# Side-chain changes in a minibinder against FliJ

The target is flagellar FliJ protein from unclassified Ignavibacteriota.

Target sequence: MAKKFNFKLDTVLRLRSDKTEEAKTELQLIIRKRIEKEQLIEEQFAKLAKHNLTRTEHKKLEEIQAFYYHKEFINEEIKKLKMELDNLLDIENLKRNKYNEALKEEKILLKLKEKKKSEFIADIERKEQLELDEIAIRQYTNKLTNV

Starting minibinder: DDDDDDDDDDDEAYKKAKKKMLLILAMETISDQIDDNKDTINLLKGQIKQAKEDDDDDDDDDDDLEEIEEALEAIKPLQKEALKKLKALKAKN

The two are predicted to dock like this:
């Protein structure tokens, strides 16, 4: 049975992996909020386009004034949503940088673990080959002495 | 023109407040990273101390110590970089 590889720093690696996952979750939340905001902006542009198509139906001064007041209301809502989107994009960049730094720190320990695992496997294979070579030499020597 | 100037002043005050908020958030993020690195460094130093106190001539103990020291030397530069970034951000504040 092959011996089990044991990485002495697994507890530290687990703590780093937990921090990376936490940062990833925070980034994913902001991305979701950003996408939702983008969808709201698209809905307002569609609402504006529909509203603009009704312009020619209004003949009275009061109706024309109400049309332009509502158009301005939709435009102001779009402006507000775009400001909120810009803020979300800035926060997203900060969260992405946090995630990238946490991932970099985790990768240091992952690379060390892979190095130690490769050294462990190579050492087992070397010891097995030495045992096989010893058996083969003994068997050959026994043949020679029986002559 | 005056309306344009008033709008430009409001936009500049908003941009200034936003920049300060982003700077504070960035400093908090780096401070958390520094604390996490400090905890990891302290854990690794404690493991080195424990390995040296178990001085029983076991070859496995020597390999454990080298592995822990390797990890410590890889993490220390990241902590130094993070401290440098925080100092630079505090200078902007």
């Amino acid at each position: 049975m092959a011996k089990k590889f044991n990485f002495k720093l697994d507890t530290v690696l687990r703590l780093r992996s937990d921090k990376t996952e936490e940062a990833k979750t925070e980034l994913q939340l902001i991305i979701r909020k950003r996408i939702e905001k983008e969808q709201l902006i698209e809905e307002q542009f569609a609402k504006l386009a529909k509203h603009n198509l009704t312009r020619t139906e209004h003949k009275k001064l009061e109706e024309i004034q109400a049309f332009y007041y509502h158009k301005e209301f939709i435009n102001e809502e779009i402006k507000k949503l775009k400001m909120e989107l810009d803020n979300l994009l800035d926060i997203e960049n900060l969260k992405r940088n946090k995630y990238n730094e946490a991932l970099k720190e985790e990768k240091i320990l992952l690379k060390l673990k892979e190095k130690k695992k490769s050294e462990f496997i190579a050492d087992i294979e070397r010891k097995e080959q030495l045992e096989l070579d010893e058996i083969a030499i003994r068997q050959y020597t026994n043949k020679l002495t029986n002559v | 023109d005056d309306d344009d100037d008033d709008d430009d002043d409001d936009d500049e005050a908003y941009k200034k407040a936003k920049k300060k908020m982003l700077l504070i958030l960035a400093m908090e993020t780096i401070s958390d990273q520094i604390d996490d690195n400090k905890d990891t460094i302290n854990l690794l130093k404690g493991q080195i101390k424990q390995a040296k106190e178990d001085d029983d001539d076991d070859d496995d103990d020597d390999d454990d110590l080298e592995e822990i020291e390797e990890a410590l030397e890889a993490i220390k530069p990241l902590q130094k970089e993070a401290l440098k970034k925080l100092k630079a951000l505090k200078a902007k504040n």

Every structure here, and every gain, loss or tie, is a computational estimate rather than a measurement.

## Y14K/L44F/L78F

Changing the starting binder by Y14K/L44F/L78F is expected to hurt. Originally, Y14 rests on target M83 and hydrogen-bonds to N87, L44 grazes target L9, and L78 lies against target E105 and I108. The variant cannot be placed reliably, leaving the cause unresolved.

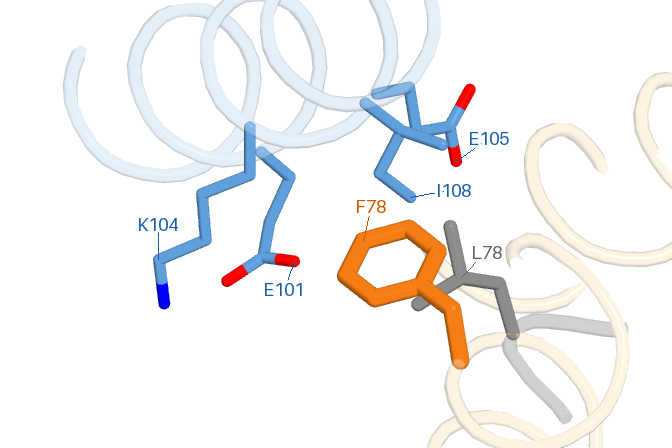
L78F near target E101, K104, E105 and I108, with the old side chain gray, the new one orange and target residues blue. Dashes in these pictures mark polar contacts in a single prediction; some don't hold up in repeat predictions, and the text doesn't count them.

## Q33D/L44Q/E67D

Q33D/L44Q/E67D is predicted to be strongly deleterious. Binder Q33 hydrogen-bonds to target E105, so aspartate could bring repulsion, while E67D shortens a side chain touching target F7, K8 and K116. With the binding mode uncertain, no single change can be blamed.

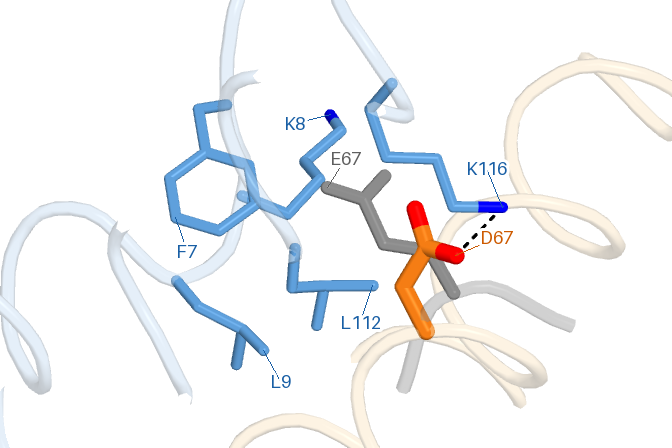
E67D beside target F7, K8, L9, L112 and K116.

## K18N/Q47E/I75W

K18N/Q47E/I75W is expected to help, and becomes the running best. On the first helix, N18 still touches target N87 but gives up lysine's salt bridges to D86 and D90, while E47 gains one with target K8. On the second, W75 reaches target E105, I108 and L109, where isoleucine had no lasting contact. The new packing and charge pair plausibly outweigh the losses, which include hydrogen bonds elsewhere.

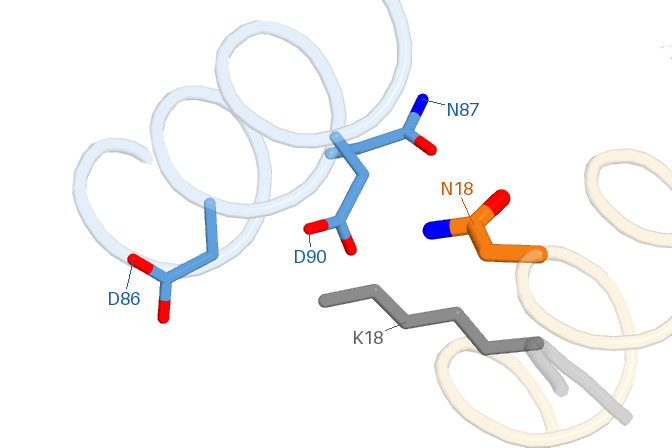
K18N with target D86, N87 and D90.

## D39K

D39K is predicted to be neutral and is not kept. Neither side chain engages the target consistently, which probably explains why reversing the charge matters so little.

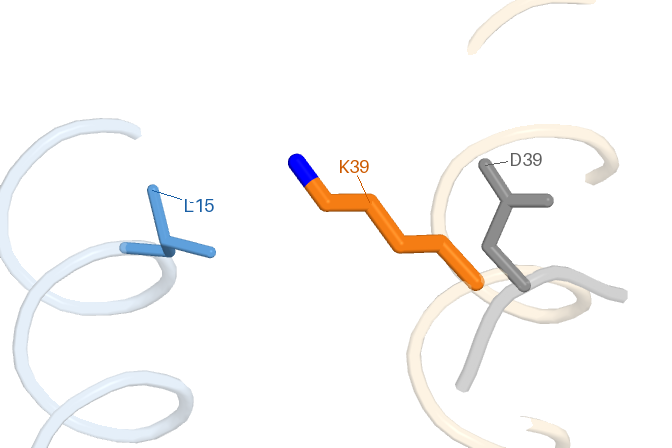
D39K near target L15.

## D36L

The prediction for D36L is deleterious. Leucine keeps the backbone hydrogen bond to target R16 and leans against R16 and K19, but loses the salt bridge to K19. Binder N37 gains hydrogen bonds, yet these basic target residues appear to prefer an acidic neighbour.

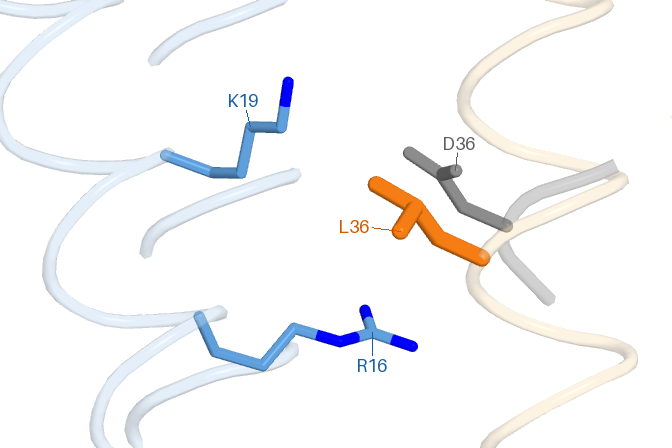
D36L facing target R16 and K19.

## E70A/A71S

E70A/A71S is expected to hurt badly. Binder E70 lies against target L112 and pairs with K115, and A71 brushes L112. Removing that charge and putting a hydroxyl beside a leucine could both be costly, but the resulting complex is too uncertain to tell.

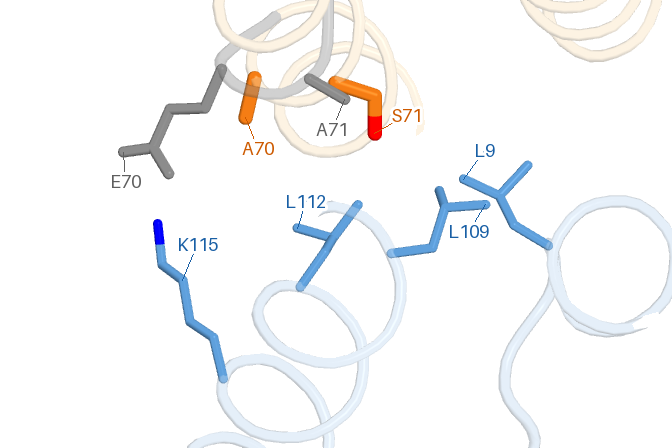
E70A and A71S near target L9, L109, L112 and K115.

## D36T/E47Q

Together, D36T/E47Q are predicted to be deleterious. T36 touches target K19 without a salt bridge, and Q47 only skims target K8 and L9. Binder D64 picks up a bridge to K8, apparently too little to offset the lost charge pairs.

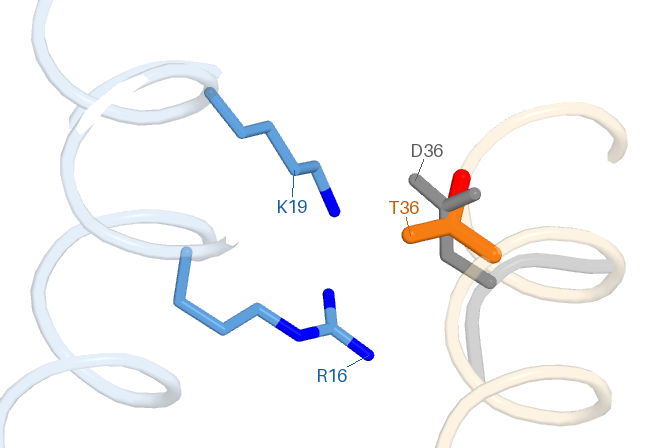
D36T with target R16 and K19.

## I68K

On its own, I68K is expected to hurt severely. Binder I68 nestles against target K8, and the variant has no dependable placement. A likely reason is that lysine replaces a hydrophobic contact with positive charge beside another lysine.

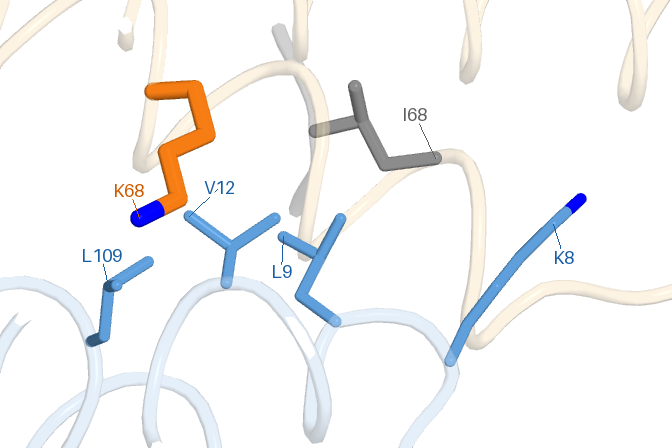
I68K, laid onto the earlier design's pose, with target K8, L9, V12 and L109.

## K15I/D63Y

K15I/D63Y comes out neutral in the prediction and is set aside. I15 loses a marginal touch on target M83, while Y63 lies along target K116 and hydrogen-bonds to its backbone. These added contacts bring no evident net benefit.

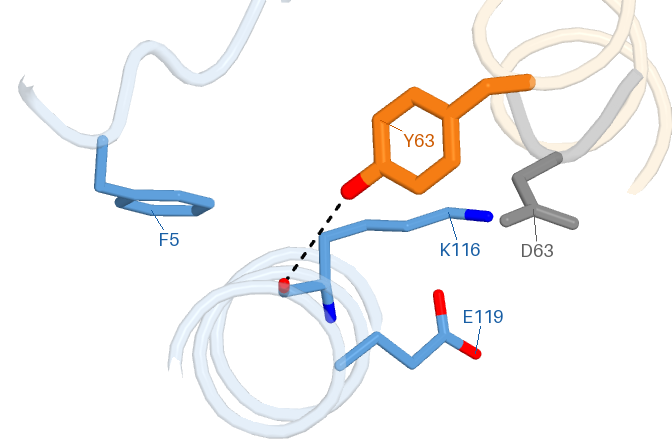
D63Y near target F5, K116 and E119.

## E47R/I68L

A strongly deleterious effect is predicted for E47R/I68L. Both binder positions contact target K8: arginine would turn a salt bridge into repulsion, and leucine would reshape the packing. The charge reversal is the more obvious suspect, but no trustworthy complex emerges to test that.

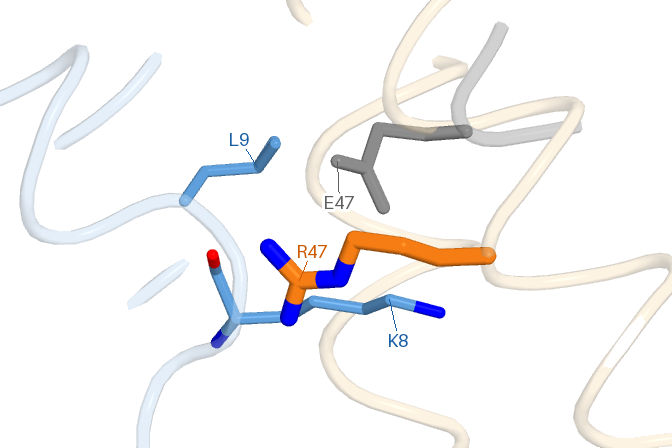
E47R, laid onto the earlier design's pose, with target K8 and L9.

## E67D

Tried alone, E67D is predicted to be neutral and is not adopted. Glutamate touches target K116; aspartate also touches L112 and bridges to K115 and K116, but approaches the like-charged E119. These effects may cancel. The earlier loss with Q33D/L44Q/E67D may therefore stem from the other changes, although the background differed.

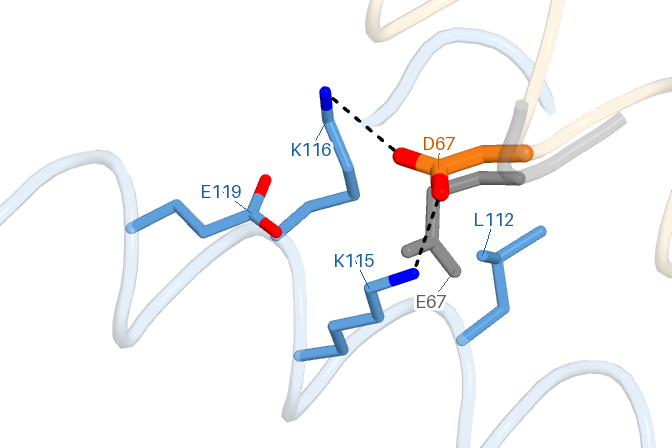
E67D among target L112, K115, K116 and E119.

## D11N

D11N is expected neither to help nor to hurt, so D11 stays. Asparagine keeps the contact with target M83 but loses the salt bridge to K79, suggesting that this pair near the interface's end is dispensable.

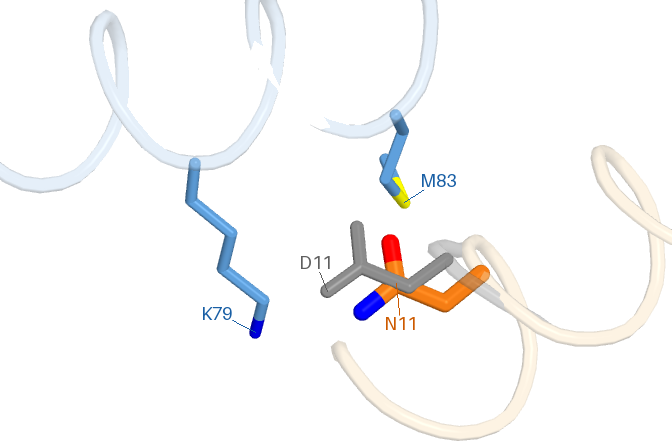
D11N beside target K79 and M83.

## L22F/Q33F/L43M

L22F/Q33F/L43M is expected to hurt greatly. In the running best, L22 sits against target D90 and I91, Q33 hydrogen-bonds to target E101, and L43 rests on target V12. Aromatic bulk or the lost hydrogen bond could be responsible, but the variant's position on the target is unresolved.

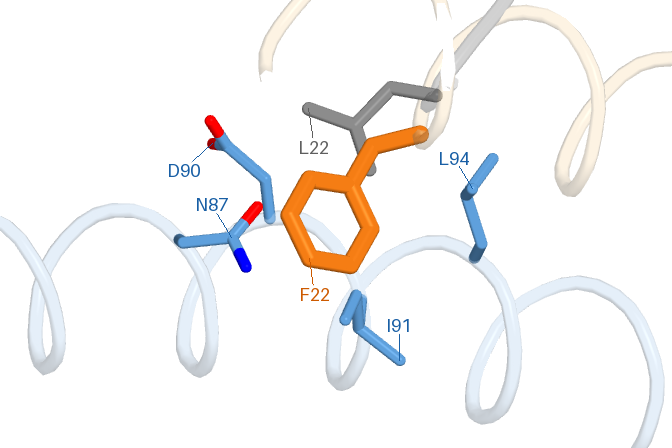
L22F, laid onto the earlier design's pose, with target N87, D90, I91 and L94.

## L22D

L22D is predicted to be highly deleterious. Aspartate loses the contact with target I91 and sits against target D90, another acid. Repulsion in place of hydrophobic packing probably explains the drop.

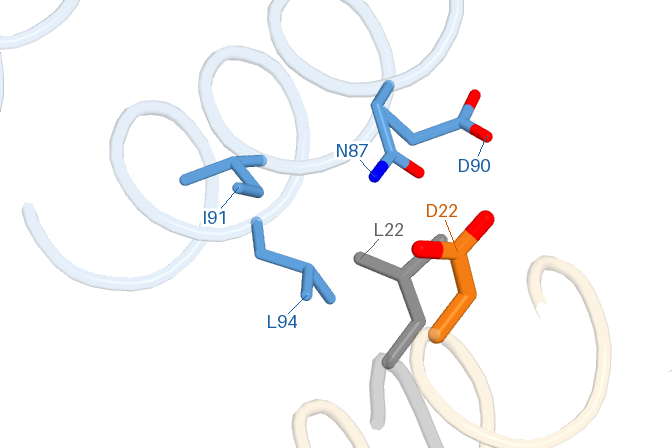
L22D with target N87, D90, I91 and L94.

## T29I

T29I is predicted to be beneficial and joins the running best. Both residues lie against target K98, so the contact partner does not explain the gain. Isoleucine may better cover the hydrocarbon stem of that lysine, and it also favors a helix more than threonine does.

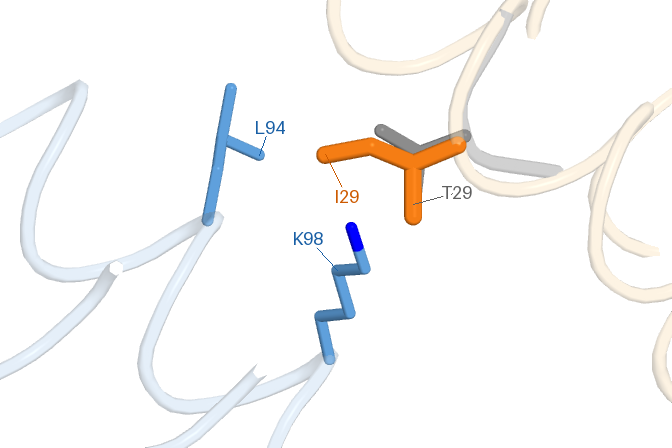
T29I near target L94 and K98.

## N37Y/I68W/L78K

The expected effect of N37Y/I68W/L78K is neutral, and none is carried forward. Y37 hydrogen-bonds to target E105, which asparagine only grazed. W68 reaches target L9 as well as K8, and K78 trades packing against target I108 for contact with E105 and a salt bridge to E101. Meanwhile, binder D36 switches its bridge from target K19 to R16 and nears E105, so gains and losses may balance.

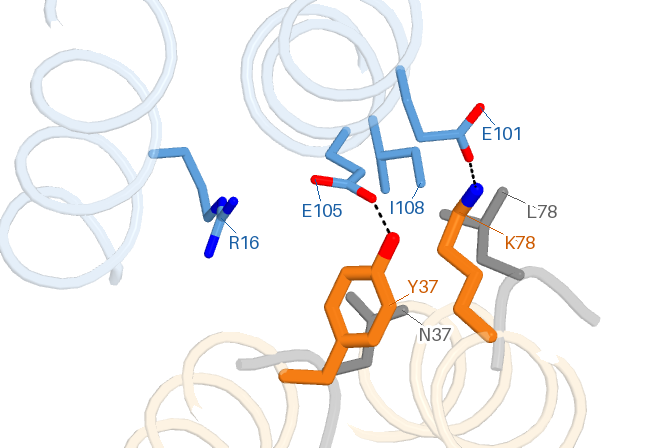
N37Y and L78K with target R16, E101, E105 and I108.

## Y14K/L22V

Y14K/L22V is expected to help and gives a new running best. K14 touches target M83 as tyrosine did, while V22 keeps the contact with target D90 and shifts from I91 to L94. Binder K19 also gains a salt bridge to D90. The smaller valine may let the helix settle more closely, though neither change is tested alone.

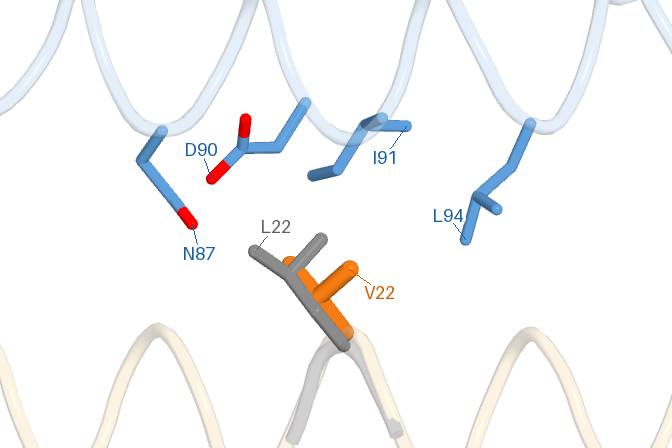
L22V with target N87, D90, I91 and L94.

## K14Q

K14Q is predicted to be neutral, and lysine remains. Glutamine touches target M83 too, which suggests that this position does not need a positive charge.

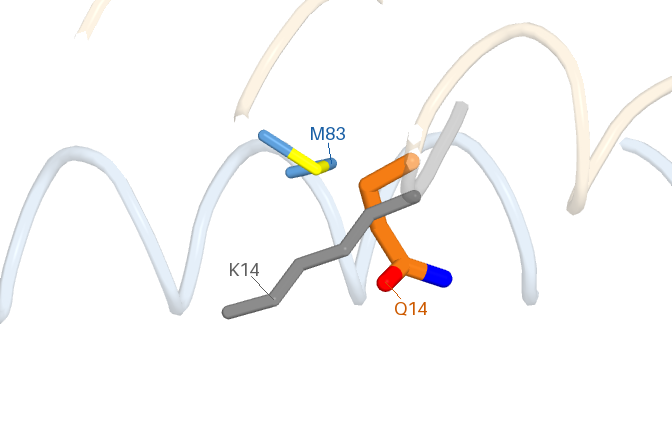
K14Q beside target M83.

## D3S/L44Y

D3S/L44Y is expected to hurt. Binder position 3, in a loop, stays clear of steady contact either way. Y44 meets target L9 as leucine did, but binder I68 loses its contact with target K8, hinting that the larger ring disturbs nearby packing.

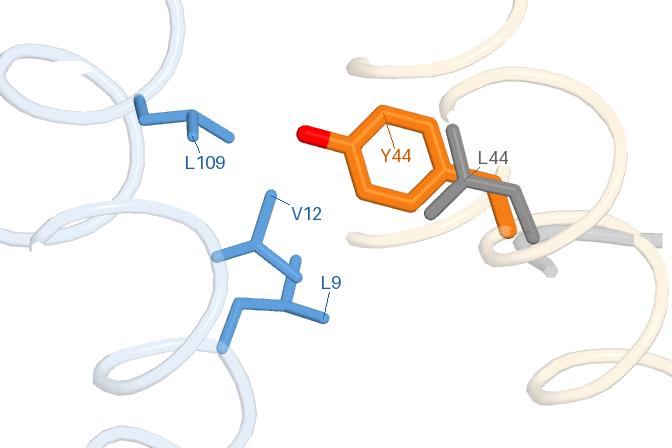
L44Y near target L9, V12 and L109.

## The resulting design

The overall best carries Y14K/K18N/L22V/T29I/Q47E/I75W. It is predicted to be far better than the start, with a confidently modelled interface.

Final sequence: DDDDDDDDDDDEAKKKANKKMVLILAMEIISDQIDDNKDTINLLKGEIKQAKEDDDDDDDDDDDLEEIEEALEAWKPLQKEALKKLKALKAKN

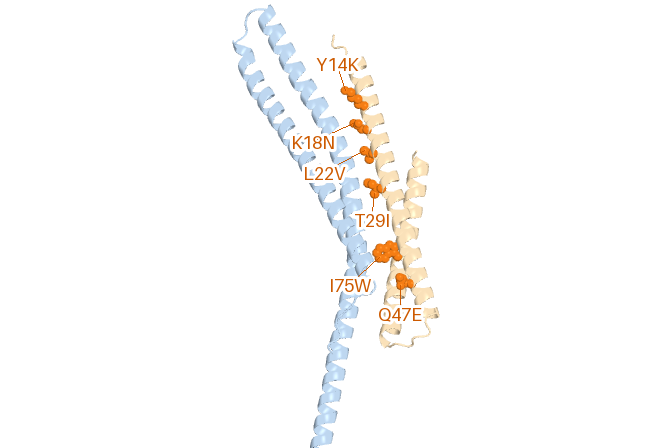
The whole final complex, with the target pale blue, the binder pale orange and side chains that differ from the start as orange spheres.

## What this target wants from a binder

The predictions favor hydrophobic side chains along the binder's first helix: V22 and L25 against target L94, I29 against target K98, and L43 and L44 against target V12 and L9. On the second helix, they favor a nonpolar residue at 68 against target K8, and the best design uses W75 to span target R16, E105, I108 and L109. Of the beneficial changes, only T29I was isolated.

Acids are favored opposite several target lysines: binder D36 with K19, E47 with K8 and E70 with K115. The evidence is most direct for D36, since the others changed only in combinations. Binder positions 11, 14, 39 and 67 tolerate the single changes tried, and extra contacts do not guarantee a predicted gain.

The clearest things to avoid are an acid at binder position 22, beside target D90, and a lysine at 68, beside target K8. More tentatively, the predictions favor keeping Q33 and L44 and avoiding a positive charge at 47, since every variant that broke with this advice fared worse.